# Substitutions in an antibody Fv against a DUF982 protein

The starting design is an antibody Fv modelled against a DUF982 domain-containing protein from Mesorhizobium.

Target: MELHWFSPVVPVRTEKVGITLGVSNVETAAEELMKWPERGPKWNKAVQLCIDCFEDRASPQDVQKAFEEAAKEQGMLRSL

Starting design: VH: QITLKESGPTLVKPTQTLTLTCTVSGFSLRFYGVHWIRQPPGKALEWLGVIFPGGLNLYNAAFMSRLTITKDNSKNQVVLTMNNMDPVDTATYYCARTKRGIWAFAYWGQGTLVTVSS VL: DIQMTQSPSSLSASVGDRVTITCKASQDIKKHVAWYQQKPGKAPKLLIYDASKLQTGVPDRFSGSGYGTDFTFTISSLQPEDIATYFCQQTHLTERTFGQGTKLEIK

Here is the predicted structure of the unmutated complex.
Amino acid sequence: MELHWFSPVVPVRTEKVGITLGVSNVETAAEELMKWPERGPKWNKAVQLCIDCFEDRASPQDVQKAFEEAAKEQGMLRSL
Amino acid sequence: QITLKESGPTLVKPTQTLTLTCTVSGFSLRFYGVHWIRQPPGKALEWLGVIFPGGLNLYNAAFMSRLTITKDNSKNQVVLTMNNMDPVDTATYYCARTKRGIWAFAYWGQGTLVTVSS
Amino acid sequence: DIQMTQSPSSLSASVGDRVTITCKASQDIKKHVAWYQQKPGKAPKLLIYDASKLQTGVPDRFSGSGYGTDFTFTISSLQPEDIATYFCQQTHLTERTFGQGTKLEIK
């Protein structure tokens, strides 16, 4: 029952105005990715790394970096 | 105790869509992926696909044009949908899960035989 | 994808015999092989993972070895309850593939 944690969190915007979500694990990153409408190159890389991480073929930190890039591509990346 | 159980119709006609449900217990679909595997009578096992946490999918290329795997975390259900069934798709269908740190399938459902015939 | 070629396709042996089944991968898969036992009408049961590691609750007469492309599964002393089909699986890629199986019968 262990999540694939990473640190520091990646802060992303949510559907609720003024609410920032600090994404701290691969499972939550995957959930957020699947909500996003823009499915560009950074999004696709982040998704592939999530799959690789769930199969123990990539680290949570690899996902963290790719997720941050996907968030930036979507305009979802926030500051803490 | 971790369990998986397949349910759905046992007989479908050619061209119809198959829908099977895997009901899981003892673990959360939020944290674990569930795989679908089938076995035609007397033949090798065929891996069909997986749904991971967050709803991420991966499908066997041979089936991906007619295969969809979805889930409902709150109902503990994973759903396999396969369009345009053909008699060669007659098989026992299993859902299965790996054990963390083991890439092999440690947990299997009992399987459900699906016959495709007119 | 990765093909797993298993041999023999069937095997007949006596109680107490040493049984050996082999599996060849179409490319280097390191130690990423599992072995399963399947009895008629039942789901597969995992016996060996990572080529040589015994799954919990599996008798130690079952063993496995190999690395790269060539893998071996062994029953050191065949028991009557070991009648089943045995097959290998590559676990190197997410897209798993299975050997076609070896049907084991007792003389």
């Amino acid at each position: 029952m262990e999540l694939h944690w990473f640190s520091p969190v990646v802060p992303v915007r949510t559907e609720k105005v003024g609410i920032t979500l600090g994404v701290s694990n691969v499972e939550t990153a995957a959930e957020e990715l699947m909500k996003w409408p823009e499915r560009g190159p950074k999004w696709n890389k982040a998704v592939q790394l999530c799959i690789d991480c769930f199969e123990d073929r990539a680290s949570p930190q690899d996902v963290q970096k790719a997720f941050e890039e996907a968030a930036k591509e979507q305009g979802m990346l926030r500051s803490l | 105790q971790i369990t998986l159980k397949e349910s759905g119709p046992t007989l479908v006609k050619p061209t119809q869509t198959l829908t099977l449900t895997c009901t899981v217990s003892g673990f959360s679909l939020r944290f674990y992926g569930v795989h679908w595997i089938r076995q035609p009578p007397g033949k090798a096992l065929e891996w069909l696909g997986v749904i991971f946490p967050g709803g991420l999918n991966l499908y066997n290329a041979a089936f991906m044009s007619r295969l969809t795997i979805t889930k409902d975390n709150s109902k503990n259900q994973v759903v396999l949908t396969m369009n345009n069934m053909d008699p060669v798709d007659t098989a026992t269908y299993y859902c299965a899960r790996t054990k963390r740190g083991i890439w092999a399938f440690a947990y299997w459902g009992q399987g459900t035989l699906v016959t495709v015939s007119s | 994808d990765i093909q797993m070629t298993q041999s023999p396709s069937s095997l007949s042996a006596s109680v107490g015999d040493r049984v050996t089944i082999t599996c060849k991968a179409s490319q280097d898969i390191k130690k990423h092989v599992a072995w399963y036992q399947q009895k008629p009408g039942k789901a597969p049961k995992l016996l060996i993972y990572d080529a040589s590691k015994l799954q919990t609750g599996v008798p130690d007469r079952f063993s496995g070895s190999g690395y790269g492309t060539d893998f071996t599964f062994t029953i050191s002393s065949l028991q009557p309850e070991d009648i089943a089909t045995y097959f290998c699986q590559q676990t190197h890629l997410t897209e798993r593939t299975f050997g076609q199986g070896t049907k084991l019968e007792i003389k």

Structures and changes in binding alike are predictions here, not measurements. Binder residues are marked HC (heavy chain) or LC (light chain) and numbered sequentially along each chain.

In CDR-H2, HC F52, P53 and L56 cover a helical surface that includes target M34, V47, I51 and F54. CDR-H1 reaches the target's N-terminus and its T28 and E31. CDR-H3 also meets the N-terminus, and joins CDR-L3 around target E55, D56 and R57. Each mutant is made from the best design so far, called the parent.

## 1. HC R30K/P53F

HC R30K/P53F ranks far lower than the parent. Originally, HC R30 bonds to target T28 and E31, while HC P53 rests against target E27 and F54. The mutant cannot be placed reliably, and the pair does not show which substitution is responsible.

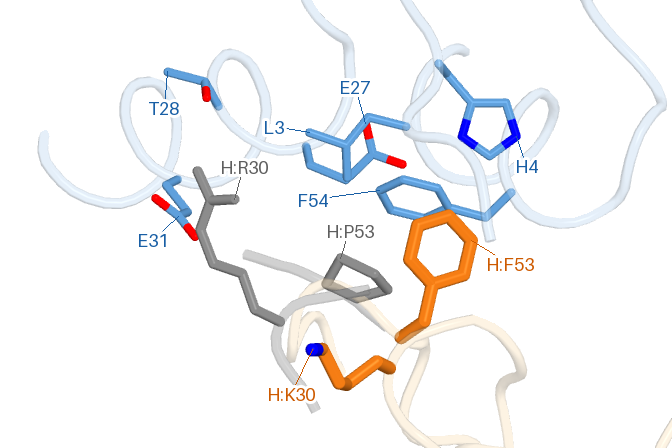
HC R30K/P53F near target E27, T28, E31 and F54, with old side chains gray, new ones orange and target residues blue. Dashes in these pictures mark polar contacts in a single prediction; the text goes by what most predictions agree on, which may be fewer bonds.

## 2. HC P53F

HC P53F alone is far less likely to bind, by the model, and again yields no dependable structure. Phenylalanine may be too bulky for the space beside target E27 and F54, or the loop may need proline's rigidity.

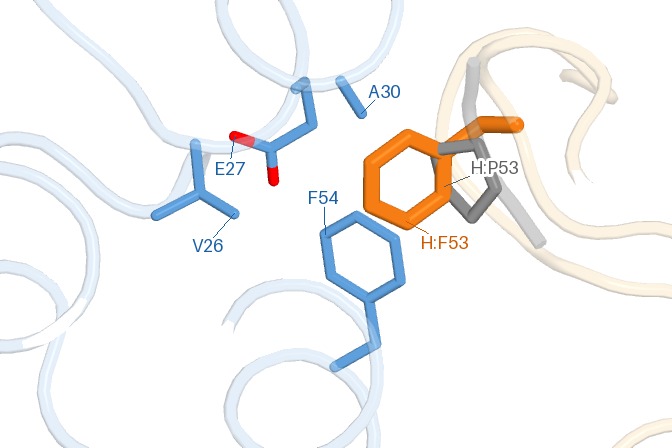
HC P53F beside target E27, A30 and F54.

## 3. HC L58R

HC L58R ranks higher and becomes the parent. Leucine has no lasting contact at this CDR-H2 position, whereas arginine lies against target I51 and hydrogen-bonds to Q48. Its length and polar tip probably explain the gain. Elsewhere, CDR-H3 gains bonds to target D56, while the losses include the HC R30 salt bridge.

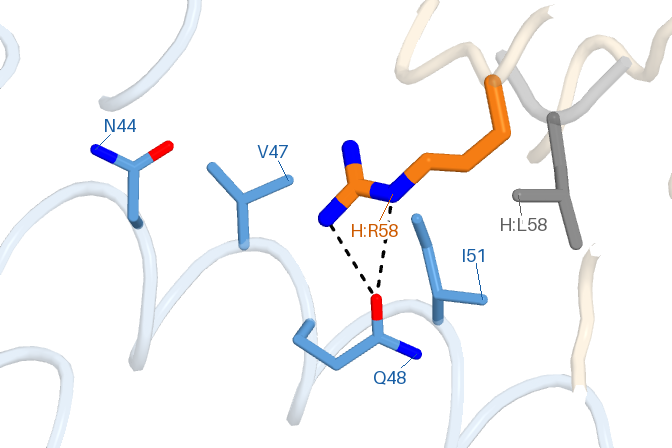
HC L58R with target Q48 and I51.

## 4. HC G55L/R58S

With HC G55L/R58S, the design ranks lower. HC position 55 only grazes target M34 with either residue, but serine gives up arginine's contacts with target Q48 and I51. That loss is the likelier cause, though the substitutions are not separated.

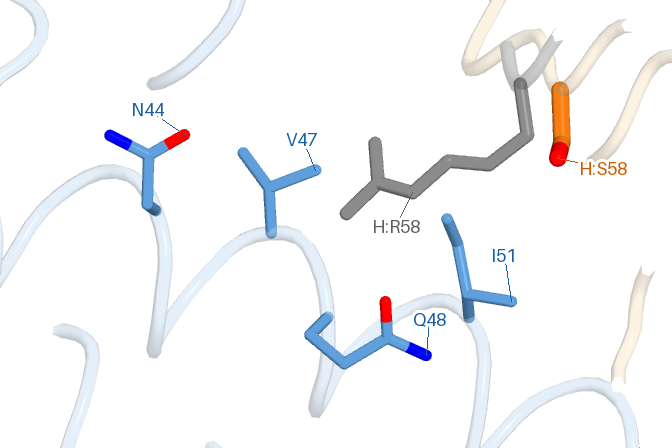
HC R58S with target Q48 and I51.

## 5. LC T91D

LC T91D leaves the ranking about level, and the parent stays. Both residues hydrogen-bond to target R57 through their backbone, which may be why the side chain matters little.

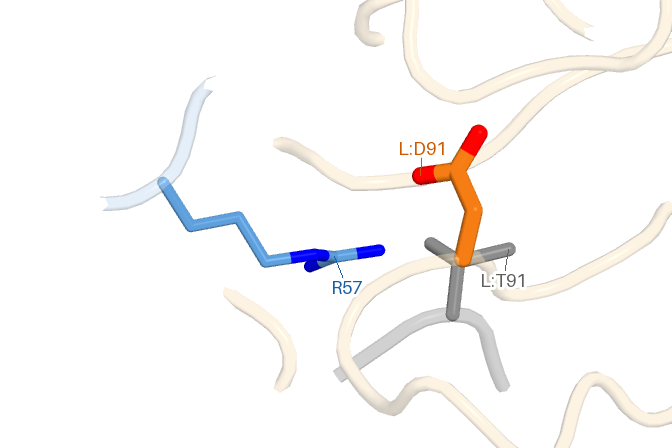
LC T91D beside target R57.

## 6. HC F31D

The model finds HC F31D less likely to bind. Phenylalanine sits against target M1 and L3, whereas aspartate lies next to target E2. Trading hydrophobic contact for repulsion between negative charges plausibly accounts for the drop.

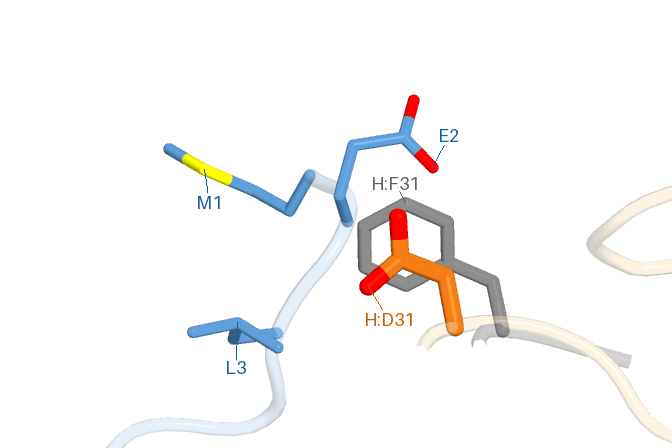
HC F31D near target M1, E2 and L3.

## 7. HC F31I/LC L93T

HC F31I/LC L93T ranks higher, and both substitutions are carried forward. Isoleucine keeps the hydrophobic contact with target M1 and L3, while LC position 93 only brushes target R57 before and after. HC R30 regains its salt bridge and HC P53 its contact with target E27, but HC R100 loses its bridge to target D56. Neither substitution can be credited alone.

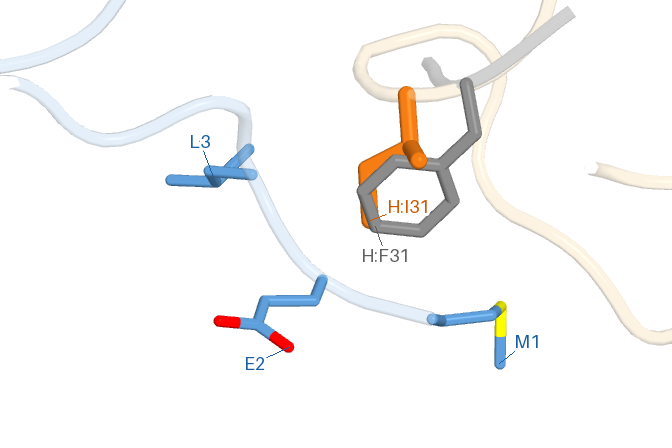
HC F31I near target M1, E2 and L3.

## 8. HC F52V/R100H

HC F52V/R100H is far less likely to bind, by the model. Valine still touches target I51 and F54 but no longer reaches E55. Histidine replaces arginine's hydrogen bond to the target E2 backbone with one to D56. CDR-H1 also loses contacts with target L3 and E31, suggesting a wider disturbance that could stem from either substitution.

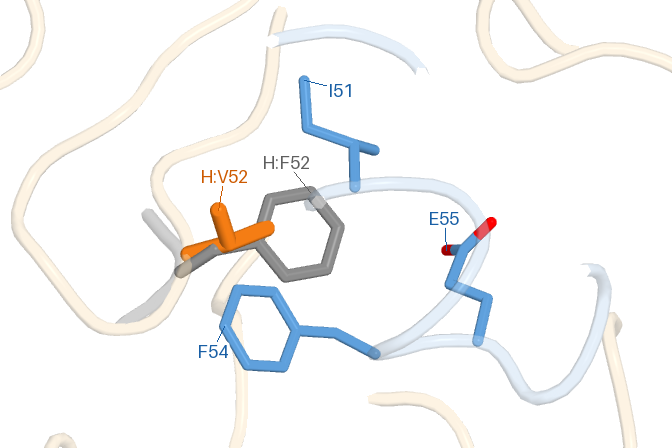
HC F52V against target I51, F54 and E55.

## 9. HC F52L

HC F52L ranks lower than the parent. Leucine preserves the packing against target I51 and F54 but loses E55. Hydrophobicity alone seems insufficient here, perhaps because a flat ring spans this surface better than a branched chain.

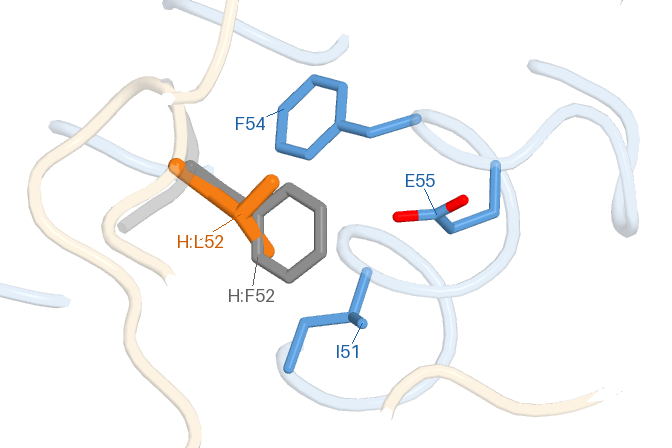
HC F52L against target I51, F54 and E55.

## 10. HC R100H

By itself, HC R100H ranks about the same and is not retained. The hydrogen bond to the target E2 backbone gives way to contact with target M1. This tolerance implicates HC F52V, alone or in combination, in the fall of mutant 8.

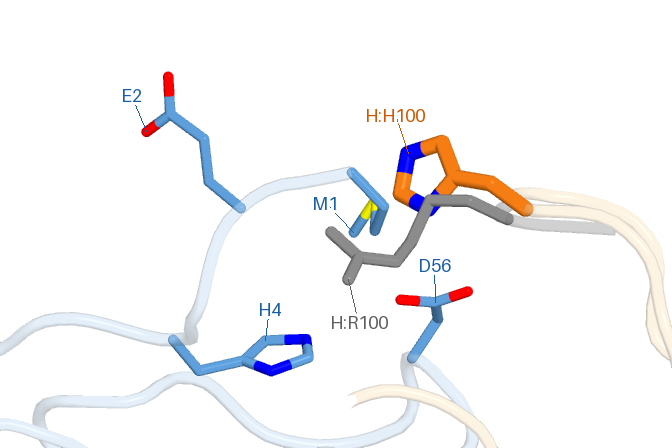
HC R100H among target M1, E2, H4 and D56.

## 11. HC G54L

HC G54L sends the design far lower in rank. Glycine lightly touches target E27, A30, E31 and M34. Leucine presses against A30 and E31, but its neighbours HC P53 and L56 lose contacts, as though the added bulk displaces the loop.

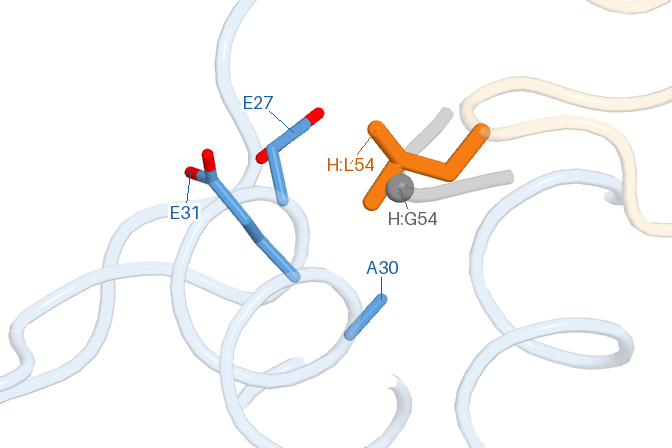
HC G54L beside target E27, A30 and E31.

## 12. HC G54N

HC G54N also ranks far lower. Asparagine reaches target F54, which glycine does not, yet HC P53 loses target E27 and HC L56 loses target A30. Since polar and nonpolar replacements both fare badly, glycine's small size or backbone freedom is probably what counts.

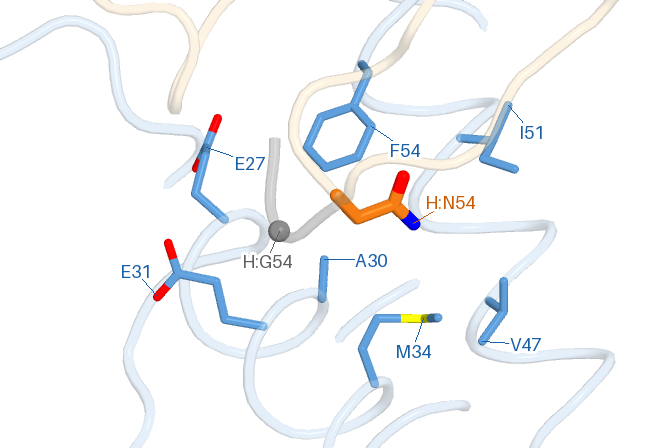
HC G54N near target E27, A30, M34 and F54.

## 13. HC W103R

By the model, HC W103R is more likely to bind, and it becomes the parent. Arginine keeps tryptophan's hydrogen bond to the target E55 backbone, but trades packing against target R57 for proximity to its like charge. Target R57 now bonds to LC T94 instead of LC T91 and H92, and is no longer close to the positive LC R96. HC R100 also gains packing against target H4. These rearrangements may explain a gain that the new arginine's own contacts do not.

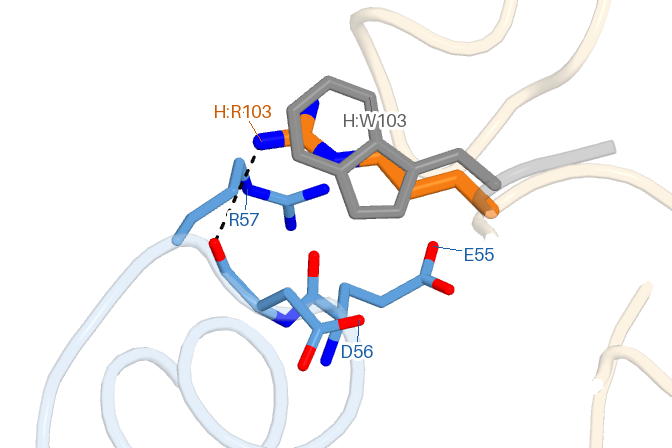
HC W103R with target E55, D56 and R57.

## 14. HC F52H

HC F52H ranks level with the parent, which stays. Histidine covers target I51, F54 and E55 as phenylalanine does, supporting the idea that a ring suits this position. It adds a hydrogen bond to E55, while HC R103 loses its bond to that residue's backbone.

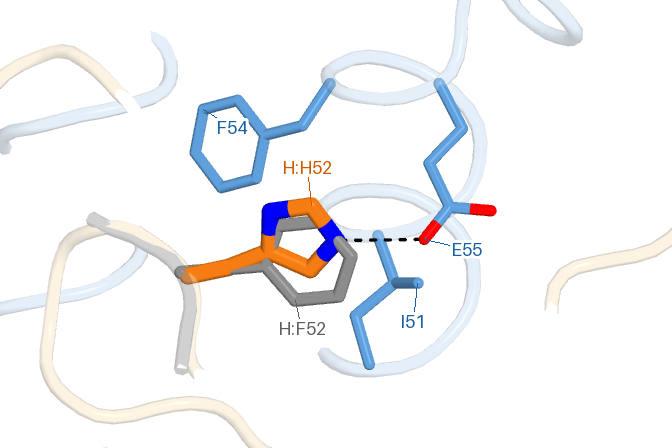
HC F52H against target I51, F54 and E55.

## 15. HC R30Y

The rank hardly moves with HC R30Y, so arginine remains. Tyrosine merely skims target E27 and E31, giving up the hydrogen bond to T28 and the salt bridge to E31. Those interactions apparently contribute little overall.

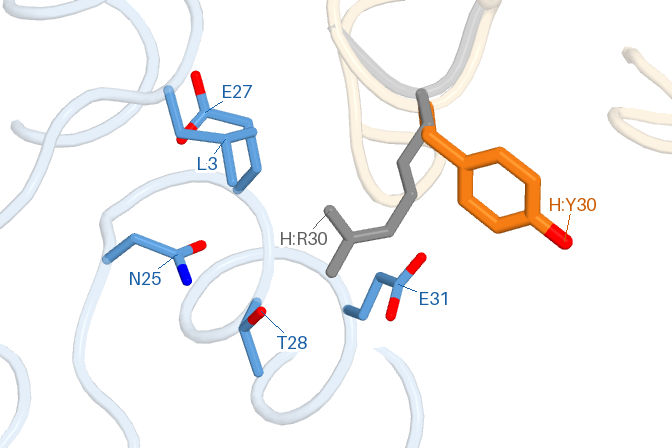
HC R30Y near target E27, T28 and E31.

## 16. HC F52V

On its own, HC F52V ranks lower. Valine retains target F54 but loses I51 and E55, consistent with its shorter reach. The drop is smaller than in mutant 8, although the parents differ.

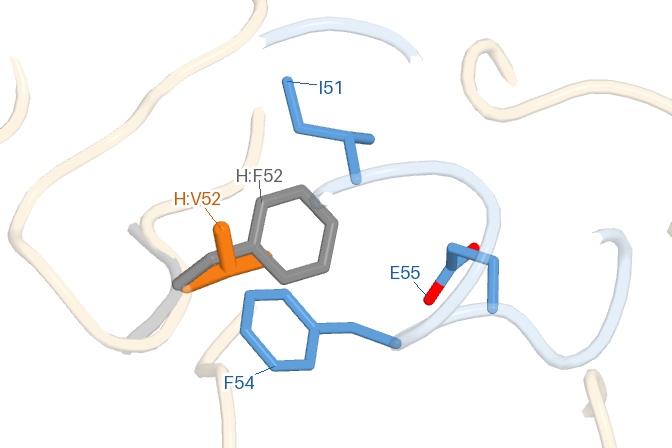
HC F52V against target I51, F54 and E55.

## 17. HC Y32L

HC Y32L is about as likely to bind as the parent, by the model, and is not kept. Tyrosine has no persistent contact in this parent and leucine only grazes target M1, suggesting a peripheral position.

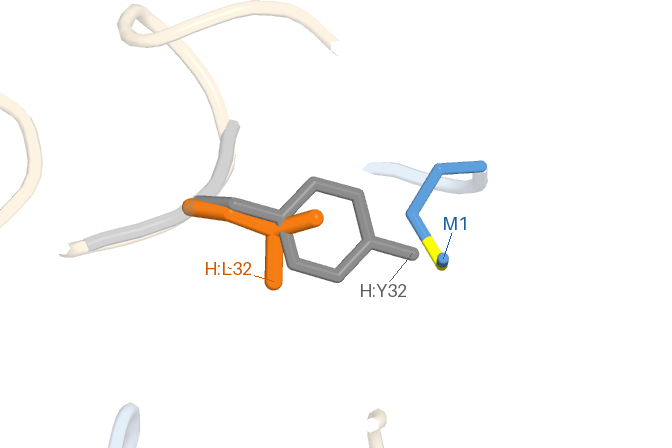
HC Y32L beside target M1.

## 18. HC R103K

HC R103K makes no clear difference to the rank, and the parent stands. Lysine touches target E55 and D56 only lightly, losing both the hydrogen bond to the E55 backbone and the like-charge approach to R57. The two effects may offset each other.

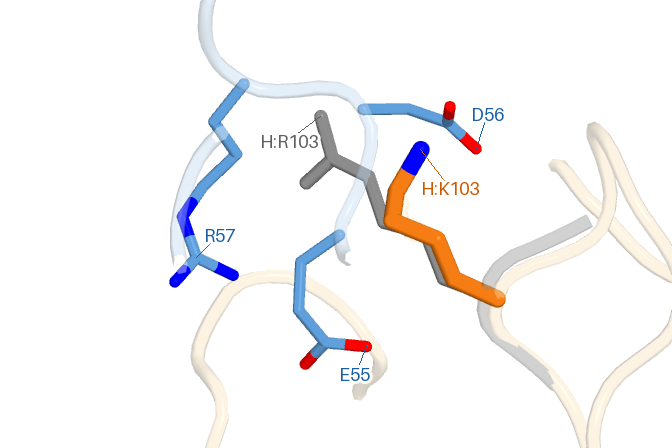
HC R103K with target E55, D56 and R57.

## The final design and what the target favors

The best design is mutant 13, which carries HC F31I/L58R/W103R and LC L93T. It ranks far higher than the start, and its interface is predicted with confidence.

Final design: VH: QITLKESGPTLVKPTQTLTLTCTVSGFSLRIYGVHWIRQPPGKALEWLGVIFPGGLNRYNAAFMSRLTITKDNSKNQVVLTMNNMDPVDTATYYCARTKRGIRAFAYWGQGTLVTVSS VL: DIQMTQSPSSLSASVGDRVTITCKASQDIKKHVAWYQQKPGKAPKLLIYDASKLQTGVPDRFSGSGYGTDFTFTISSLQPEDIATYFCQQTHTTERTFGQGTKLEIK

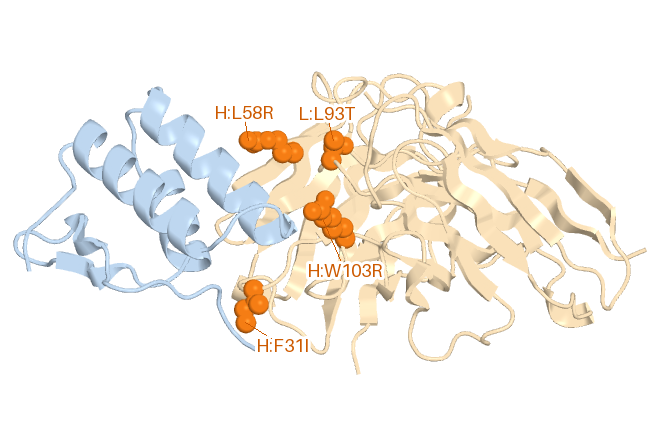
The whole final complex, with the target pale blue, the binder pale orange and side chains that differ from the start as orange spheres.

The predictions favor a close fit between CDR-H2 and the target helices: a flat ring at HC 52, proline at HC 53, glycine at HC 54 and arginine at HC 58 to reach target Q48 and I51. HC L56, never varied, covers the hydrophobic patch of target A30, M34, V47 and I51. Near target L3, HC 31 is best kept hydrophobic.

Around target E55, D56 and R57, the favored design offers polar partners: the HC G101 backbone, HC R103, LC T94 and LC R96. At HC 103, arginine outranks tryptophan and lysine does about as well as arginine. HC 30, 32 and 100 and LC 91 tolerate the single substitutions tried.

The predictions argue against a bulky ring at HC 53, added side chains at HC 54, branched aliphatic residues at HC 52 and a negative charge at HC 31 beside target E2.